# A nanobody against an Hpt domain-containing protein

The target was an Hpt domain-containing protein from *Tateyamaria*.

Target sequence: MAIDHDALKKLLDIVGGDPEDLAEFIEDFIEIAPNLVAEMRDGSSAADWEKVRIAAHTLKSNAKDLGAPDLSELSKALEDQCKTGNTAESVVLIDQIAAQTTAATAGLSEIDPATL

Starting nanobody, numbered sequentially rather than by an antibody scheme: QVQLVESGGGSVQAGGSLRLSCAASGTISTIKAMGWFRQAPGKEREGVAALITSNGKTYYADSVKGRFTVSLDNAKNTVYLQMNSLKPEDTALYYCAAFLMRSANPLKPDYADYWGQGTQVTVSA

Folding the sequences together gives this model.
């Protein structure tokens, strides 16, 4: 499965072992991650690469913590493209990020933080 | 997009107080946390204090607990840092930061999505 449970266990420890706090981080990600993908598409269409970069940065950091390392790596690649101006492949990468975001949010919605 | 503007920095004697302000503008509804970071010359930027906008939960670096207080005025979209009992080691460039997602570790600069320009705080012995 796409969700790395060891990453979630580490995050649970960081938040003090409280499953309710971990649940809040999961809920925030599920709510916000699709909006970040929409920002990437809007920014790419408008050639607003700073908008794309910020959305990618946010997703990269938070996907890693929540056990979606493939999504995090794709997001890092997009962030790097925006920083260097090498954005010719960005639409393909954004499509891959969108698919992985759907998979990650679906996987996270099945996680019960109390049973980690 | 979000813009952050800090103010309130300055020079003060040890034991004194300062209050920093950070006004947020732009797409502020997307902000899930705000925080204060600092960087002294030759040192890495470090988290000082942070606040979750939805519930007001706060986080502090051990070095400032009991001396600094972070707070939010929702009506003005402004976060404050009240700094009391200032020490020379608090001398640094202080940055406001905004987070588009709640982070378990809001004192790590890697998670911040937007930064202000910084305001200098200088504490004389």
């Amino acid at each position: 499965m796409a969700i790395d449970h060891d990453a979630l266990k580490k995050l649970l420890d960081i938040v003090g072992g409280d499953p309710e706090d971990l649940a809040e981080f999961i809920e925030d990600f599920i709510e916000i991650a699709p909006n970040l993908v929409a920002e990437m598409r809007d920014g790419s269409s408008a050639a607003d690469w700073e908008k794309v970069r910020i959305a990618a940065h946010t997703l990269k950091s938070n996907a890693k913590d929540l056990g979606a390392p493939d999504l995090s790596e794709l997001s890092k690649a997009l962030e790097d493209q925006c920083k260097t101006g090498n954005t010719a492949e960005s639409v393909v990468l954004i499509d891959q990020i969108a698919a992985q975001t759907t998979a990650a949010t679906a996987g996270l919605s099945e996680i019960d933080p109390a049973t980690l | 997009q979000v813009q952050l503007v800090e103010s309130g920095g300055g020079s003060v004697q040890a034991g004194g107080s300062l209050r920093l302000s950070c006004a947020a503008s732009g797409t502020i509804s997307t902000i899930k946390a705000m925080g204060w970071f600092r960087q002294a010359p030759g040192k890495e930027r470090e988290g000082v204090a942070a606040l979750i906008t939805s519930n007001g939960k706060t986080y502090y670096a051990d070095s400032v607990k009991g001396r600094f207080t972070v707070s939010l005025d929702n009506a003005k979209n402004t976060v404050y840092l009240q700094m009391n009992s200032l020490k020379p080691e608090d001398t640094a460039l202080y940055y406001c930061a905004a987070f588009l997602m709640r982070s378990a570790n809001p004192l790590k600069p890697d998670y911040a999505d937007y930064w202000g320009q910084g305001t200098q705080v200088t504490v004389s012995a």

All structures and mutational effects described here were computed predictions, not measurements.

## The CDR3 contacts

The mutant R102W/D110P ranked far lower than the starting design, which remained the current lead. Binder Arg102 had lain against target Glu24 and Phe25, forming a salt bridge with the glutamate, and binder Asp110 had made a backbone hydrogen bond to target His57. The mutant could not be placed reliably on the target, so the lost charge, the bulky indole and the proline's backbone constraint were all possible causes.

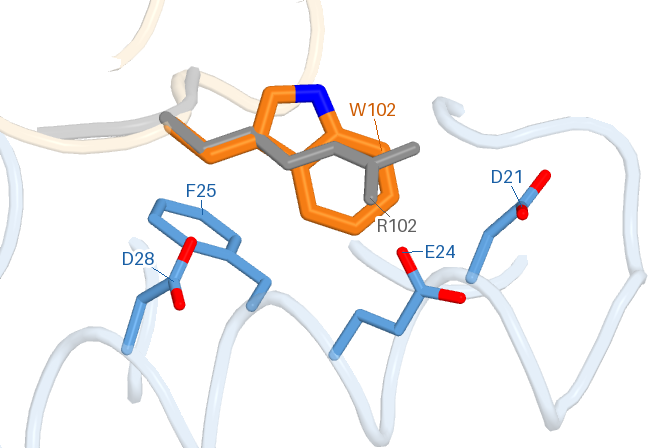
R102W, with the old side chain in gray, the new one in orange and target Asp21, Glu24, Phe25 and Asp28 in blue. Each close-up shows one of several predicted models, with close polar atoms joined by dashes; the text goes by what most predictions agree on, which may be fewer bonds.

Y111F/Y114R was predicted to bind much worse than the lead. Binder Tyr111 had rested on target Ser61 and Asp65 and hydrogen-bonded to the latter, while binder Tyr114 had covered target Ile54. No dependable pose emerged. Removing a hydroxyl from beside a carboxylate may have been costly, as may placing a charge against a hydrophobic residue.

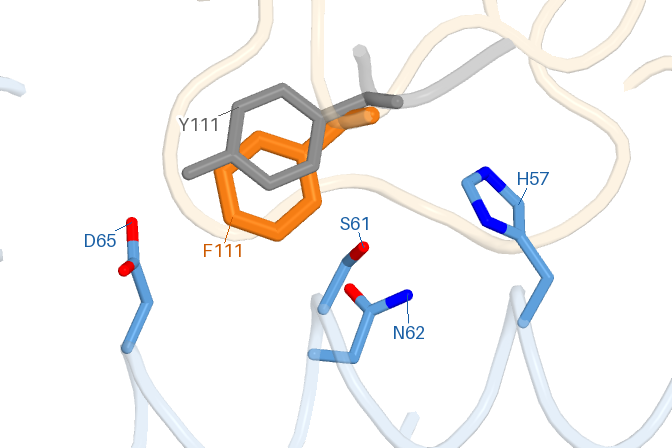
Y111F with target His57, Ser61, Asn62 and Asp65.

## CDR2 and the Tyr111 site

With N55D/Y111N, the design ranked lower. Binder Asn55 in CDR2 had only grazed target Glu24, and aspartate brought a like charge close to it. At binder position 111, the short asparagine scarcely reached target His57, Ser61 and Asp65, giving up the tyrosine's packing and hydrogen bond. Either change could have outweighed a new backbone hydrogen bond between binder Arg102 and target Asp28.

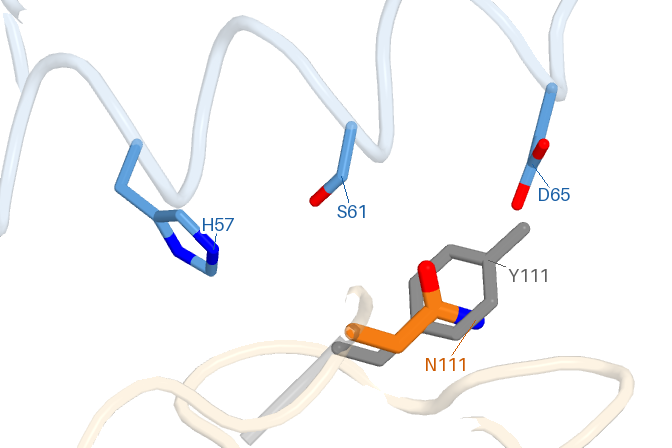
Y111N with target His57, Ser61 and Asp65.

The single mutation N55Y also ranked below the lead. The asparagine's glancing contact with target Glu24 disappeared, and the tyrosine found no lasting partner on the target. So small a change in contacts did not readily explain the decline.

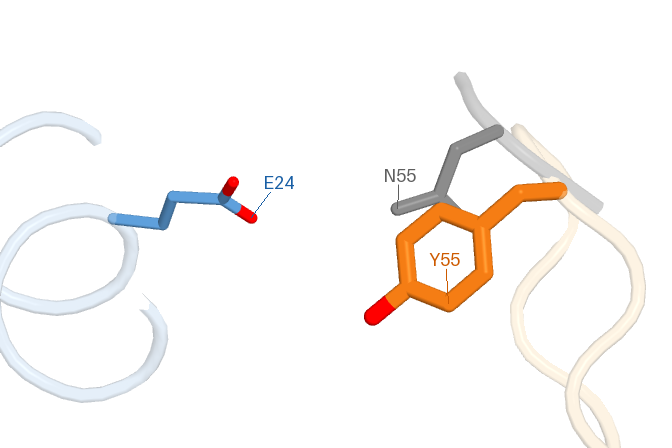
N55Y shown with target Glu24.

Predicted binding was far worse for D110F/Y111A. Alanine lacked both the ring and the hydroxyl with which binder Tyr111 had engaged target Ser61 and Asp65, and phenylalanine added bulk where binder Asp110 had made its backbone bond to target His57. With no trustworthy model of the complex, the two effects could not be separated.

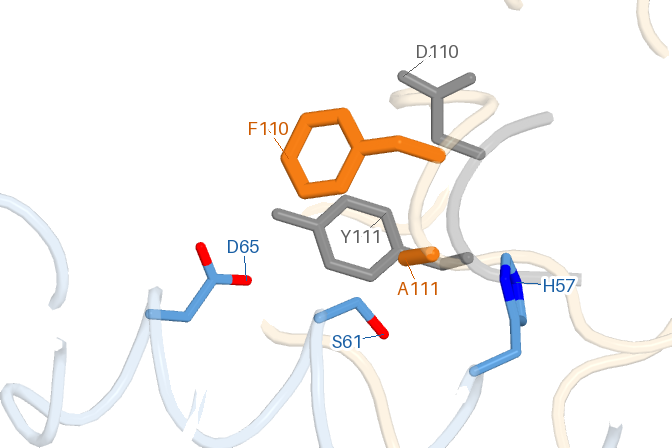
D110F/Y111A with target His57, Ser61 and Asp65.

## The hydrophobic surface around target Ile32 and Phe25

K32P, in CDR1, lowered the ranking. Binder Lys32 had leaned on target Ile32, presumably through its hydrocarbon stem, whereas proline kept no steady hold on the target. A backbone hydrogen bond appeared between binder Ala112 and target His57, but it apparently did not make up for the shorter reach or the constraint on the loop.

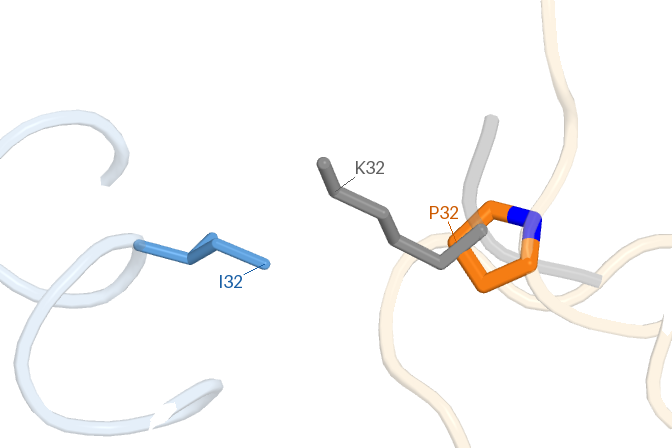
K32P shown with target Ile32.

The S103I mutant was predicted to bind worse. Binder Ser103 had just brushed target Phe25, and isoleucine made only marginal contact with Phe25 and Asn62, although binder Ala104 gained packing against target Ile14. The branched hydrophobic side chain may have been poorly accommodated beside the polar Asn62.

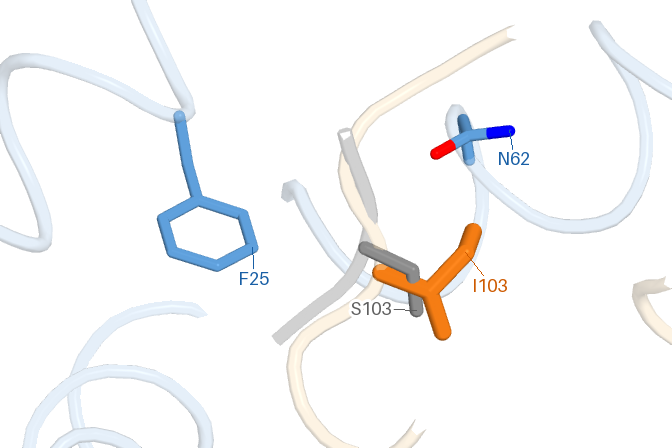
S103I with target Phe25 and Asn62.

R102Y/D113E ranked far below the lead. Tyrosine could not reproduce the salt bridge from binder Arg102 to target Glu24. Binder Asp113 had hydrogen-bonded to target His57 and Thr58, and glutamate, though equally charged, may have been too long for that geometry. Both explanations remained tentative because the mutant's position on the target was uncertain.

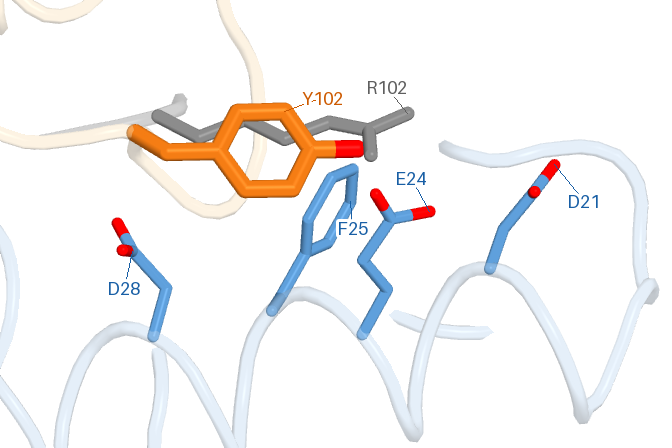
R102Y with target Asp21, Glu24, Phe25 and Asp28.

A104I/Y111K was likewise predicted to bind much worse. Binder Ala104 had sat against target Phe25, where isoleucine might have been crowded. Lysine at binder position 111 could in principle have paired with target Asp65, but it lacked the tyrosine's flat packing surface. No convincing pose was available to test either idea.

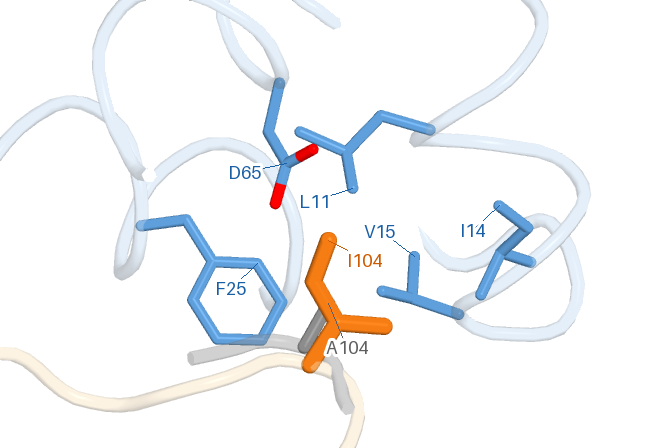
A104I with target Leu11, Ile14, Val15, Phe25 and Asp65.

R102P ranked higher than the starting design and became the current lead. Proline gave up the arginine's salt bridge to target Glu24 but settled against target Phe25 and Asp28, and binder Ile52 in CDR2 also came to rest on Phe25. The salt bridge was therefore dispensable. A compact ring that stiffened the loop and fitted against the aromatic side chain seemed to suit this site better.

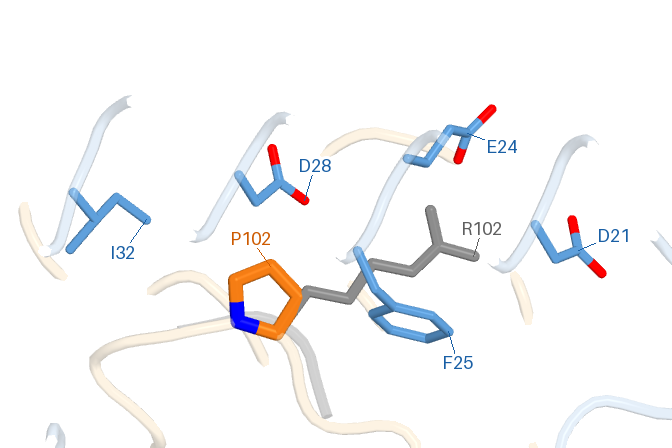
R102P with target Asp21, Glu24, Phe25, Asp28 and Ile32.

## The target's acidic side chains

Added to the Pro102 lead, Y111R left the ranking essentially unchanged and was not carried forward. Arginine preserved the packing against target Ser61 and replaced the tyrosine's hydrogen bond to target Asp65 with a salt bridge. This suggested that the position needed reach, a flat surface and a hydrogen-bond donor more than an aromatic ring as such.

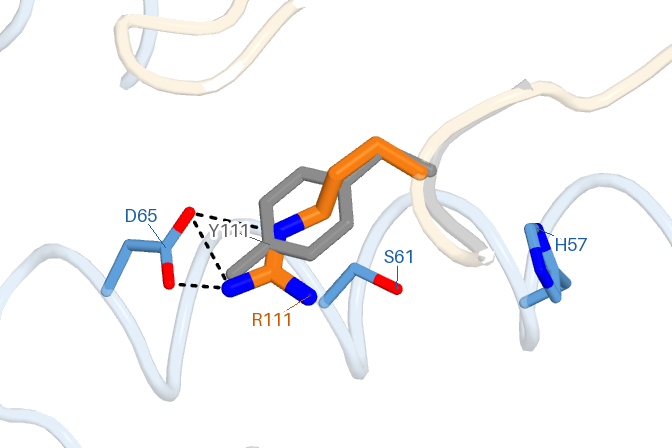
Y111R with target His57, Ser61 and Asp65.

P102E sent the ranking far lower. Glutamate still lay against target Phe25 and made a backbone hydrogen bond to target Asp28, but it put a negative charge near target Glu24, and binder Ile52 lost its contact with Phe25. Repulsion, together with the loss of proline's rigidity, was a plausible cause.

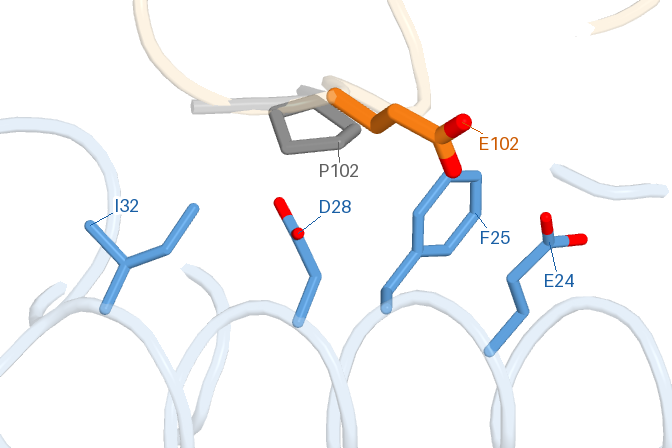
P102E with target Glu24, Phe25, Asp28 and Ile32.

The double mutant K57Y/Y111T was predicted to bind worse than the lead. Binder Lys57 had formed a salt bridge with target Asp21, which tyrosine exchanged for a hydrogen bond and packing. Threonine at binder position 111 only skimmed target His57 and Ser61 and no longer engaged Asp65. The cost could have arisen at either aspartate.

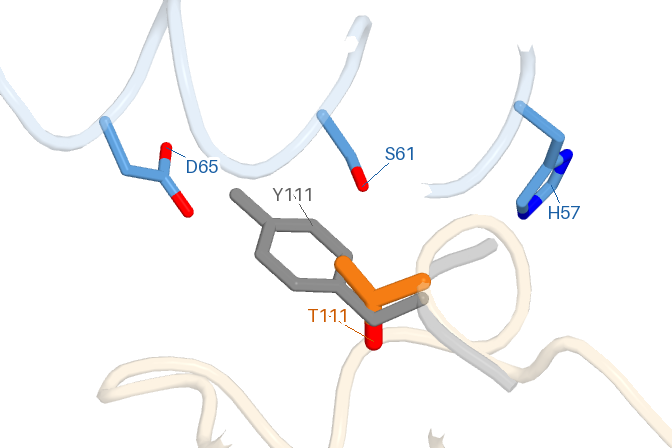
Y111T with target His57, Ser61 and Asp65.

## The middle of CDR3

S103N/A104P ranked higher, and both mutations joined Pro102 in the current lead. Binder Ser103 had made only faint contacts, whereas asparagine hydrogen-bonded to target Asn62. Proline at binder position 104 kept the alanine's contacts with target Leu11 and Phe25 and extended them to Val15. Fuller coverage of this hydrophobic patch, a stiffer loop or the new bond could each have helped, and this mutant alone did not distinguish them.

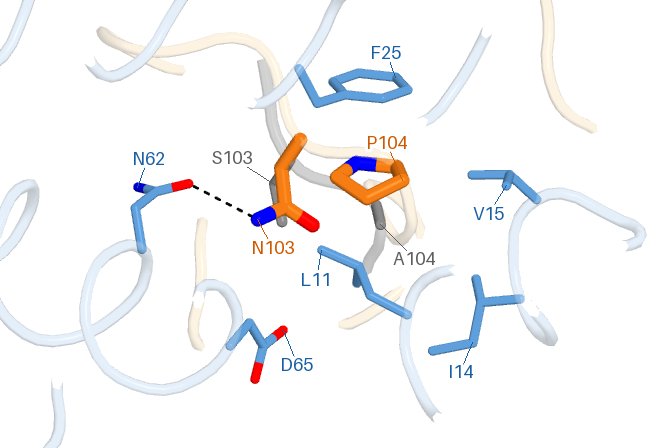
S103N/A104P with target Leu11, Ile14, Val15, Phe25, Asn62 and Asp65.

P106L was predicted to bind better still and became the next lead. Neither proline nor leucine at this binder position made sustained contact with the target, but binder Asn103 and Asn105 each gained a hydrogen bond to target Asp65. The effect was probably indirect: releasing the proline's constraint may have let the neighbouring residues turn toward the carboxylate.

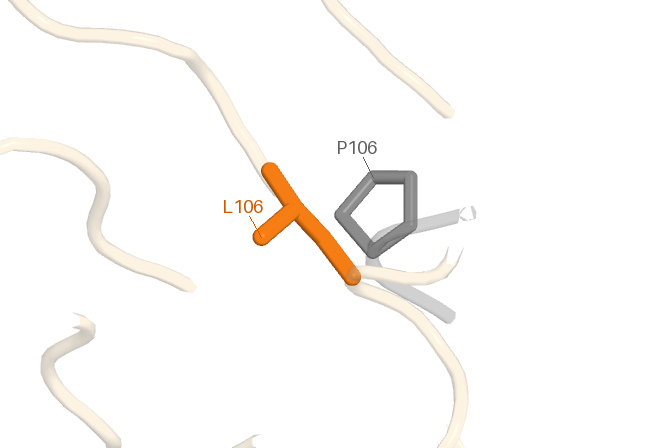
P106L, with no target residue near enough to be drawn.

## The target surface from Ile54 to Asp65

L100F/Y111G ranked far lower than this lead. Binder Leu100 had packed against target Thr58, whereas phenylalanine lay on target Ile54, and binder Tyr114 lost its own contact there, perhaps through displacement. Glycine at binder position 111 left only slight contact with target His57 and Ser61 and no bond to Asp65. Either disruption, or both, could have accounted for the fall.

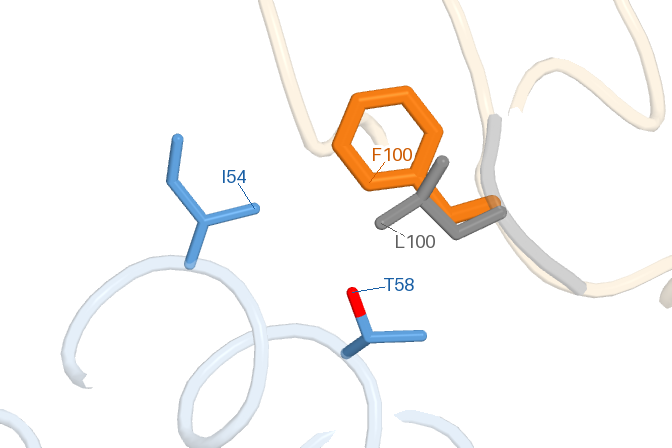
L100F with target Ile54 and Thr58.

The reversion N103S ranked about level with the lead, which kept its asparagine. Serine lost the hydrogen bonds to target Asn62 and Asp65 and only lightly touched those residues and Phe25. The bonds thus seemed to add little, pointing to A104P as the likelier source of the gain from S103N/A104P, although this comparison was made with Leu106 already present.

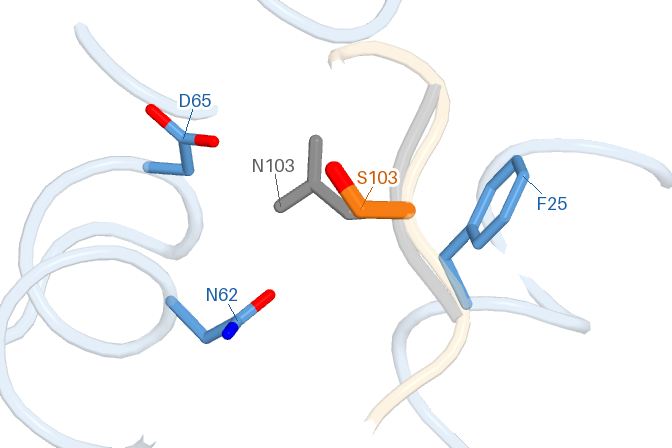
N103S with target Phe25, Asn62 and Asp65.

## The interface as a whole

The best design carried R102P/S103N/A104P/P106L, all in CDR3. It ranked far higher than the starting nanobody, and its interface was predicted with confidence.

Final sequence: QVQLVESGGGSVQAGGSLRLSCAASGTISTIKAMGWFRQAPGKEREGVAALITSNGKTYYADSVKGRFTVSLDNAKNTVYLQMNSLKPEDTALYYCAAFLMPNPNLLKPDYADYWGQGTQVTVSA

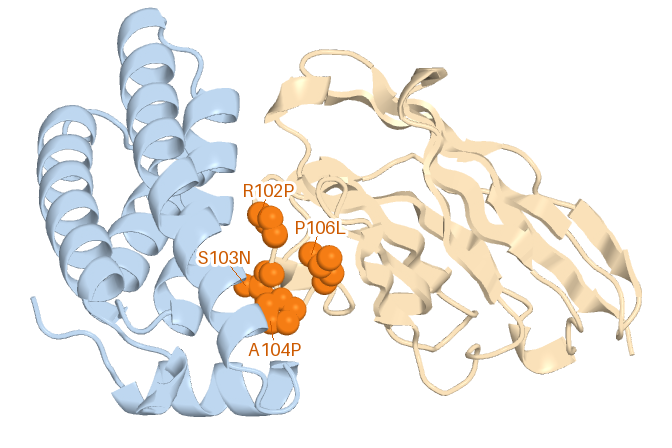
The whole final complex, with the target in pale blue, the binder in pale orange and the side chains that differ from the start as orange spheres.

The predictions favored compact, nonpolar side chains against the target's hydrophobic surface. Binder Pro102, Pro104 and Ile52 gathered around target Phe25, with Pro104 also covering target Leu11, Ile14 and Val15. Nearby, binder Met101 lay on target Phe29, Ile32 and Asn62, and binder Lys32 on Ile32. Leucine was preferred to proline at binder position 106 without a direct contact, while position 103 accepted either asparagine or serine.

At binder position 111, the predictions favored tyrosine or arginine, long enough to pack on target Ser61 and donate a hydrogen bond to Asp65. Every other replacement there ranked lower, though always alongside a second mutation. The remaining contacts joined binder Lys57 to target Asp21, Leu100 to Thr58, Asn105 to Asp65, Asp110 to His57, Asp113 to His57 and Thr58, and Tyr114 to Ile54, but none of these binder residues was mutated alone.

The predictions disfavored negative charge near target Glu24, most clearly at binder position 102, as well as proline at binder position 32, tyrosine at 55 and isoleucine at 103.